Q: What are the target and the starting design?

A: The target is a KTSC domain containing protein from an uncultured Caudovirales phage: MTELIAKPIVKNKMWIVESEGTKVGNIMSVDEGGVVYLHDDQRETFPTIKILQKKYNIEFVKAEKPKKEKLDTYEVYGFPTNSAPQNQVLDVQRYLPIYTKGSKSKSFFCAGYYIIKFSSTWVRAYCPKLITLNRYEYQGPFKTQERMVEAMREANGQ

The starting design is a 64-residue minibinder: SRRELRRRLRKPTNLELADFVEIAYDIDPEDDNAPIYGFDFQKYAEEEPEDFDELLDYLIDYIQ

Modelled complex:
Amino acid sequence: MTELIAKPIVKNKMWIVESEGTKVGNIMSVDEGGVVYLHDDQRETFPTIKILQKKYNIEFVKAEKPKKEKLDTYEVYGFPTNSAPQNQVLDVQRYLPIYTKGSKSKSFFCAGYYIIKFSSTWVRAYCPKLITLNRYEYQGPFKTQERMVEAMREANGQ
Amino acid sequence: SRRELRRRLRKPTNLELADFVEIAYDIDPEDDNAPIYGFDFQKYAEEEPEDFDELLDYLIDYIQ
Repeated sequence: MTELIAKPIVKNKMWIVESEGTKVGNIMSVDEGGVVYLHDDQRETFPTIKILQKKYNIEFVKAEKPKKEKLDTYEVYGFPTNSAPQNQVLDVQRYLPIYTKGSKSKSFFCAGYYIIKFSSTWVRAYCPKLITLNRYEYQGPFKTQERMVEAMREANGQ
Repeated sequence: SRRELRRRLRKPTNLELADFVEIAYDIDPEDDNAPIYGFDFQKYAEEEPEDFDELLDYLIDYIQ
């Protein structure tokens, strides 16, 4: 049997659906009390979450804290990443090790560990999107989580 | 302090919160139209303040 698990990201509003640990879709609540399921380039609307749950036999689990442990199996120009990289390039203007997660992917990612400034607080990031680094003040890339944490604590005055 | 971080993080824009959630949960959308970027966190905070506070607590735990 294929087991689908819906993990809440925004409680009661948004979920990621996984099959054996791999993201296969998203579920969103809508204002009318229904839900929308996005999967395989399809968009299905259901009057209730229970109807969606029954149709696909989805197990809904409790909200979890985000995980700090990250996989670093691959590298882009010596900086770690958790995906097999494609379209790798070193951005000489900013010295960023950029890649995509698929050959046709529209999203560019930056390998390594970073700290990013949100509303005067520096937070950790791993392999952030290039567009995110364009929006915020950041430091990095760092090659290790330990270097990133040191920088984060220093930047937050800790 | 945790209270100071919580205060600072209650004022971000919807875009900033979407970016923070995406980074913390490693959502990894293949495009910039991922559902989180269309979500109205300010409305969520007004309508479901306890659930919003729980989300903030999880995000604050992440940055420490």

All structures and binding effects here are computed, not measured. The binder's second helix lies against target Phe118, Tyr136 and Pro66. The following loop covers target Ile9 and Met14, and the last helix reaches target Lys11 and Val123.

Q: Binder Leu5 rests on target Thr121, while Tyr37, Phe41 and Leu55 only graze the target. What would you expect from isoleucine in place of Leu5, methionine in place of Tyr37, valine in place of Phe41 and aspartate in place of Leu55?

A: Expect much weaker binding, with no reliable pose. A charge at position 55, near greasy target Ile9, may be costly, but no change is isolated.

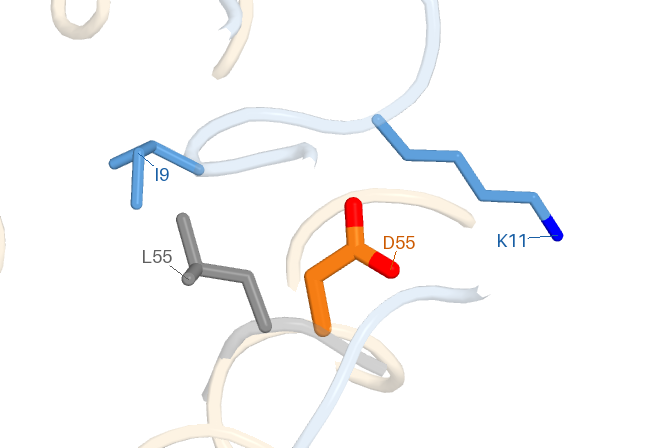
Aspartate in place of Leu55, overlaid on the earlier pose near target Ile9 and Lys11, with the old side chain gray, the new orange and target residues blue. Only one of the repeated predictions is pictured each time, with dashes for its possible hydrogen bonds; the text follows the consensus of the predictions, so the two can differ.

Q: Binder Phe20 contacts target Phe118 and Val123, Pro29 touches target Lys129, Glu30 hydrogen-bonds to target Ser105, and Tyr58 lies along target residues 63–65. Does predicted binding survive leucine in place of Phe20, valine in place of Pro29, glutamine in place of Glu30 and asparagine in place of Tyr58?

A: Yes, it improves, making this mutant the incumbent. Leu20 keeps both partners, while Asn58 makes little contact. The backbones of Val29 and Gln30 hydrogen-bond to target Lys129 and Ser107. Removing proline may help the loop settle, though credit is shared.

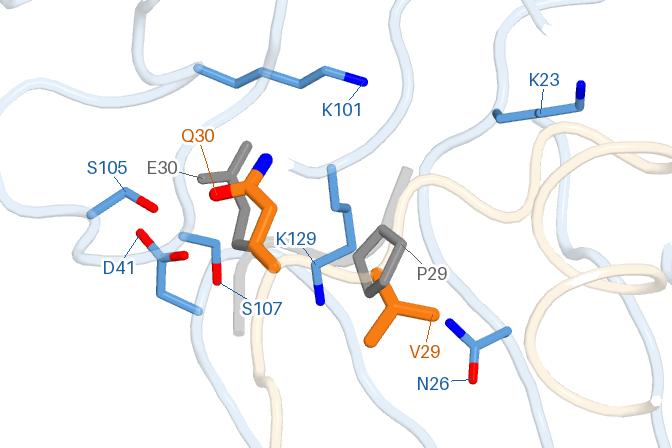
Glutamine in place of Glu30 and valine in place of Pro29, with target Ser105, Ser107 and Lys129.

Q: Binder Tyr25 sits against target Ile9 and Pro66, and Ala34 brushes target Leu38. Do methionine in place of Tyr25 and valine in place of Ala34 make it stick better?

A: No, predicted binding is worse, so the incumbent stays. Both new residues touch the target only lightly. Methionine probably covers that nonpolar patch less well than a flat ring.

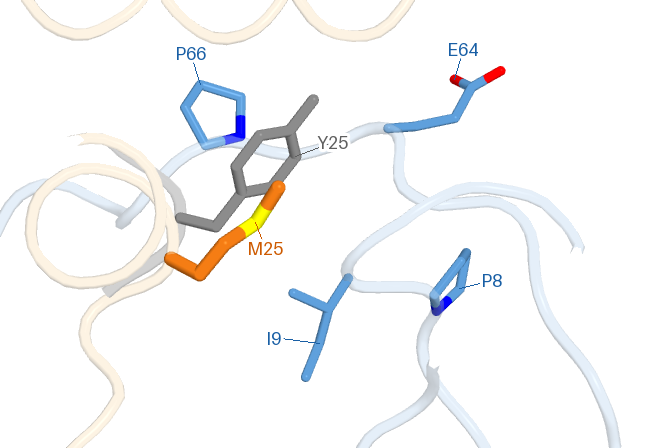
Methionine in place of Tyr25, with target Ile9 and Pro66.

Q: Binder Ile63 touches target Val123. What would you expect from tryptophan in place of Ile63?

A: Expect stronger binding, probably; this becomes the incumbent. Trp63 still meets Val123, perhaps burying more nonpolar surface. Elsewhere, binder Asp28 gains hydrogen bonds to target Lys101 and Ser107, although some other contacts lapse.

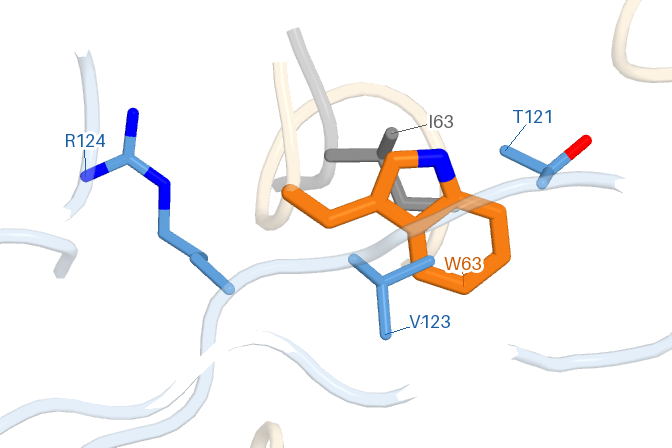
Tryptophan in place of Ile63, with target Thr121, Val123 and Arg124.

Q: Binder Glu16 leans on target Tyr136, and Ile27 on target Ile9. Does predicted binding survive arginine in place of Glu16 and alanine in place of Ile27?

A: No, it weakens sharply, leaving no dependable pose. Arginine may be repelled by target Arg135, and alanine offers less hydrophobic cover. The mutant is dropped.

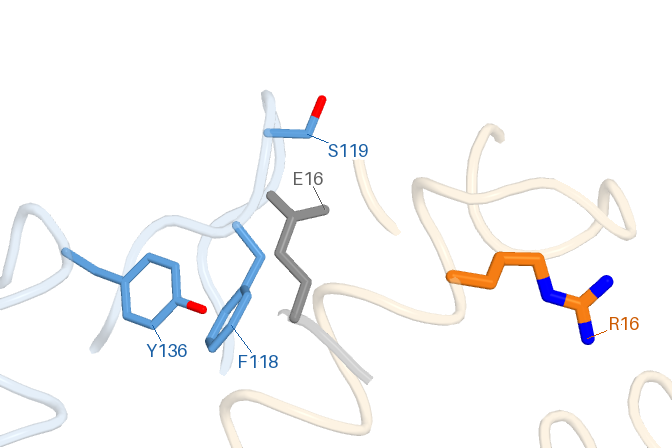
Arginine in place of Glu16, overlaid on the earlier pose by target Phe118, Ser119 and Tyr136.

Q: With binder Glu16 against target Tyr136 and Glu54 skimming target Lys11, do tyrosine in place of Glu16 and tyrosine in place of Glu54 help?

A: No, predicted binding is far worse and the pose uncertain, so neither is kept. Losing two acids plausibly hurts against this lysine-rich surface.

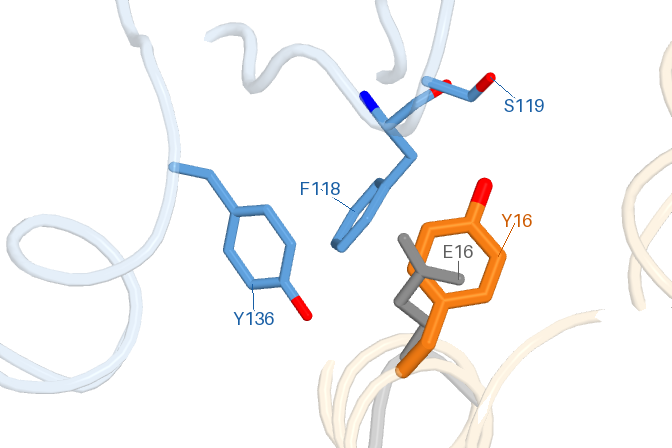
Tyrosine in place of Glu16, with target Phe118, Ser119 and Tyr136.

Q: Binder Tyr25 covers target Ile9 and Pro66, Asp26 pairs with target Lys23 and Lys101, and Asp31 and Asp32 hydrogen-bond to target Ser107. What would you expect from leucine in place of Tyr25, tyrosine in place of Asp26, glutamate in place of Asp31 and asparagine in place of Asp32?

A: Expect much weaker binding, with no convincing pose; the incumbent stands. The loop loses a ring and two negative charges, any of which could matter.

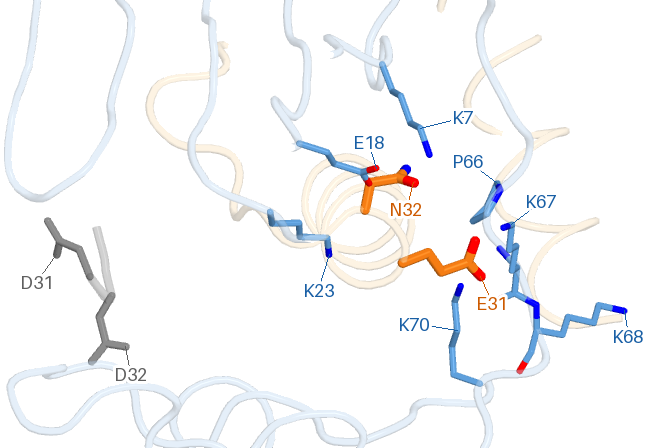
Asparagine in place of Asp32 and glutamate in place of Asp31, overlaid on the earlier pose, with target Lys23, Lys67, Lys68 and Lys70.

Q: Binder Leu20 touches target Phe118, and Glu22 target Lys129. Does predicted binding survive methionine in place of Leu20 and serine in place of Glu22?

A: No, it falls steeply, and the mutant is discarded. Met20 still reaches Phe118, but Ser22 has no lasting contact, and binder Asp26 loses its salt bridges. Removing an acid beside lysine is the likelier cause.

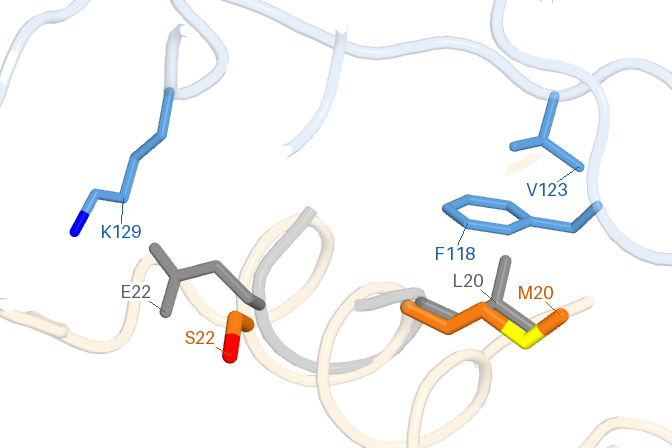
Methionine in place of Leu20 and serine in place of Glu22, with target Phe118, Val123 and Lys129.

Q: Binder Leu20 meets target Phe118, and Asp61 forms a salt bridge with target Lys65. Does pairing methionine in place of Leu20 with serine in place of Asp61 help?

A: No, predicted binding stays roughly level, and the incumbent remains. Met20 keeps its partner, and Ser61 retains a backbone bond to target Lys68. The salt bridge seems dispensable, and methionine's apparent tolerance points to Ser22 for the previous loss.

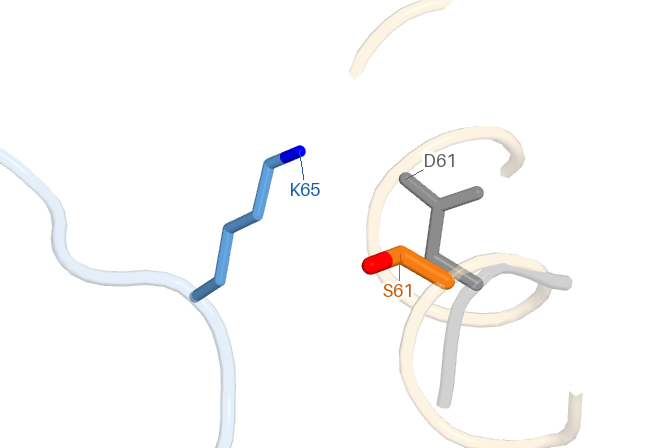
Serine in place of Asp61, with target Lys65.

Q: Binder Leu55 grazes target Ile9 and Val10, and Asp61 pairs with target Lys65. What would you expect from alanine in place of Leu55 and glutamate in place of Asp61?

A: Expect far weaker binding and no settled pose, so neither carries forward. The contacts hardly explain this. Since position 61 accepts serine, Leu55 is the suspect, perhaps because it supports the binder's fold.

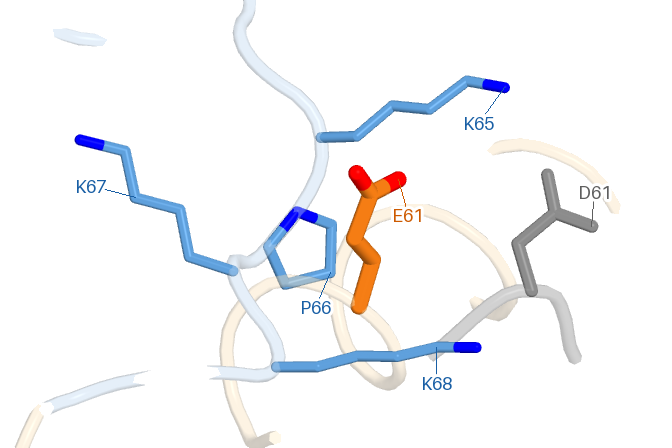
Glutamate in place of Asp61, overlaid on the earlier pose by target Lys65 and Lys68.

Q: Binder Ala24 touches target Pro66, and Asp26 bridges target Lys23 and Lys101. Does predicted binding survive leucine in place of Ala24 and serine in place of Asp26?

A: No, it weakens greatly, and the incumbent holds. Leu24 still meets Pro66, but Ser26 finds no stable partner. Lost charge pairing probably contributes, though leucine could also crowd the site.

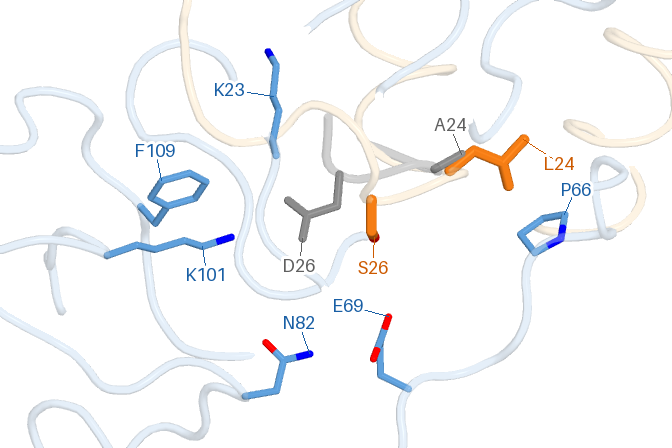
Serine in place of Asp26 and leucine in place of Ala24, with target Lys23, Pro66 and Lys101.

Q: Binder Leu20, Ile27, Asp32 and Trp63 contact target Phe118, Ile9, Ser107 and Val123, respectively. Do tryptophan in place of Leu20, aspartate in place of Ile27, glutamate in place of Asp32 and tyrosine in place of Trp63 improve things?

A: No, predicted binding is much worse, without a credible pose, and none is kept. A charge against hydrophobic Ile9 is one plausible cause.

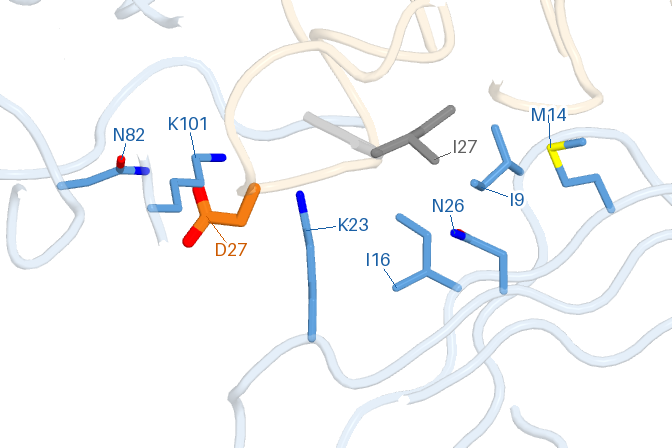
Aspartate in place of Ile27, overlaid on the earlier pose near target Ile9, Met14 and Ile16.

Q: Binder Ile23 contacts target Phe118 and Ala125, Tyr25 target Ile9 and Pro66, Asp31 target Ser107, and Pro35 target Met28 and Leu38. What would you expect from proline in place of Ile23, leucine in place of Tyr25, glutamate in place of Asp31 and valine in place of Pro35?

A: Expect a large loss, with no trustworthy pose; the incumbent stays. Proline may distort the second helix, but the other changes could contribute.

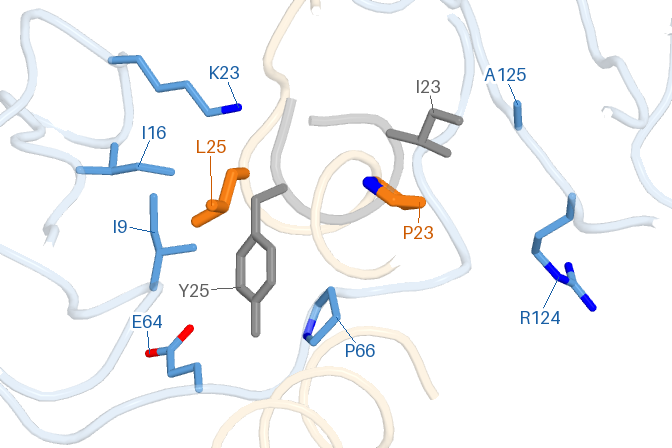
Leucine in place of Tyr25 and proline in place of Ile23, overlaid on the earlier pose by target Ile9, Pro66 and Ala125.

Q: Binder Pro12 has no regular partner, and Asp51 pairs with target Lys11. Does predicted binding survive leucine in place of Pro12 and glutamate in place of Asp51?

A: Yes, it improves, giving a new incumbent. Leu12 reaches target Phe118, while Glu51 preserves the salt bridge. Extra hydrophobic cover is a likely reason, though neither change appears alone.

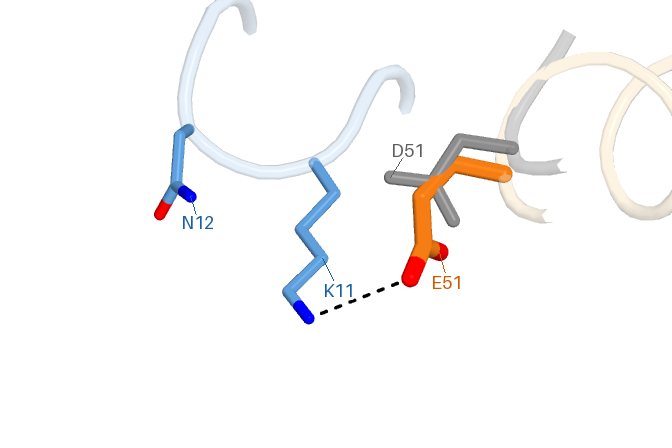
Glutamate in place of Asp51, with target Lys11 and Asn12.

Q: Binder Arg8 hydrogen-bonds to target Thr121, and Trp63 lies on target Thr121 and Val123. Do glutamine in place of Arg8 and leucine in place of Trp63 make it stick better?

A: Yes, predicted binding improves, and both carry forward. Gln8 nestles against target Ser120 and Thr121, its backbone bonding to Ser120, and binder Glu16 gains hydrogen bonds to target Ser119. Leu63 keeps Val123, so a large ring seems unnecessary there. Shedding positive charge may also help.

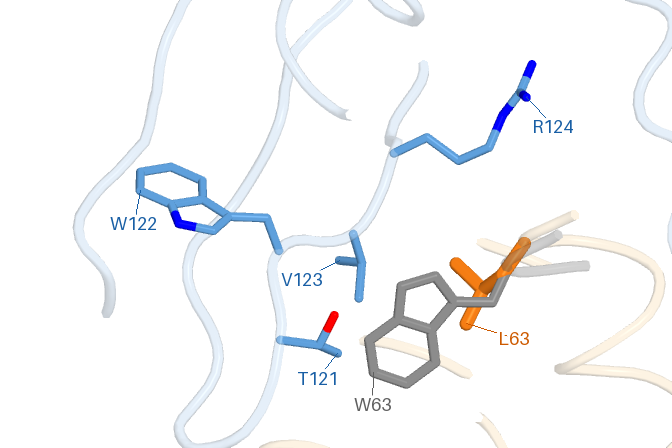
Leucine in place of Trp63, with target Thr121 and Val123.

Q: Binder Val21 brushes target Ile9, Ala24 touches target Pro66, Asp26 now pairs with target Lys23 and Lys70, and Leu63 meets target Val123. What would you expect from alanine in place of Val21, valine in place of Ala24, glycine in place of Asp26 and valine in place of Leu63?

A: Expect weaker binding, likely, so the incumbent remains. Both valines keep their partners, but Ala21 and Gly26 have none. The missing salt bridges again offer a possible explanation.

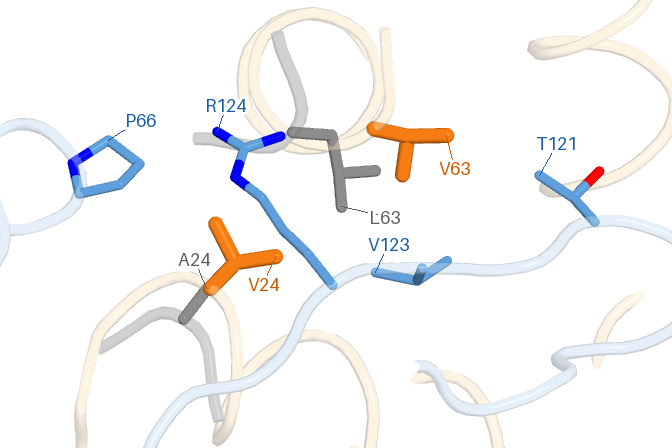
Valine in place of Leu63 and valine in place of Ala24, with target Pro66 and Val123.

Q: Which design is best overall?

A: The incumbent, predicted to bind far better than the start, with a confidently modelled interface. It carries Gln8, Leu12, Leu20, Val29, Gln30, Glu51, Asn58 and Leu63: SRRELRRQLRKLTNLELADLVEIAYDIDVQDDNAPIYGFDFQKYAEEEPEEFDELLDNLIDYLQ

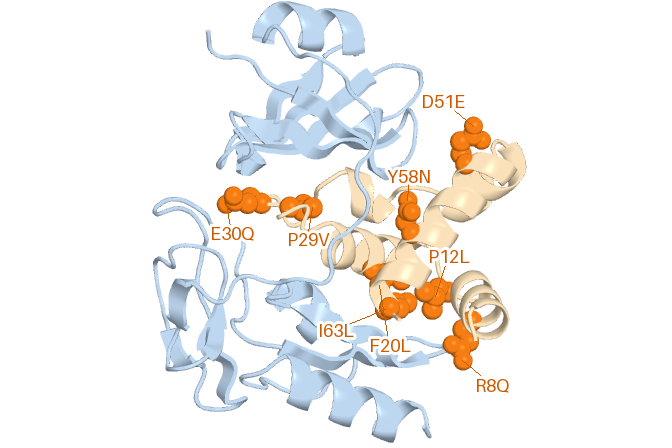
The final complex, target pale blue and binder pale orange, with side chains that differ from the start as orange spheres.

Q: What does this target want from a binder?

A: The predictions favor nonpolar side chains at binder positions 12 and 20 against target Phe118, and at 63 against target Val123. They favor Tyr25 and Ile27 over target Ile9, and neutral, polar Gln8 beside target Ser120. Acids suit binder positions 16, 22, 26 and 51, facing target Ser119, Lys129, Lys23 and Lys11, respectively.

They disfavor removing the acids at 16, 22 and 26, shrinking or charging Ile27 or Leu55, enlarging Ala24, and putting proline in the second helix. Most of these lessons come from combined changes, so each position's role remains an inference.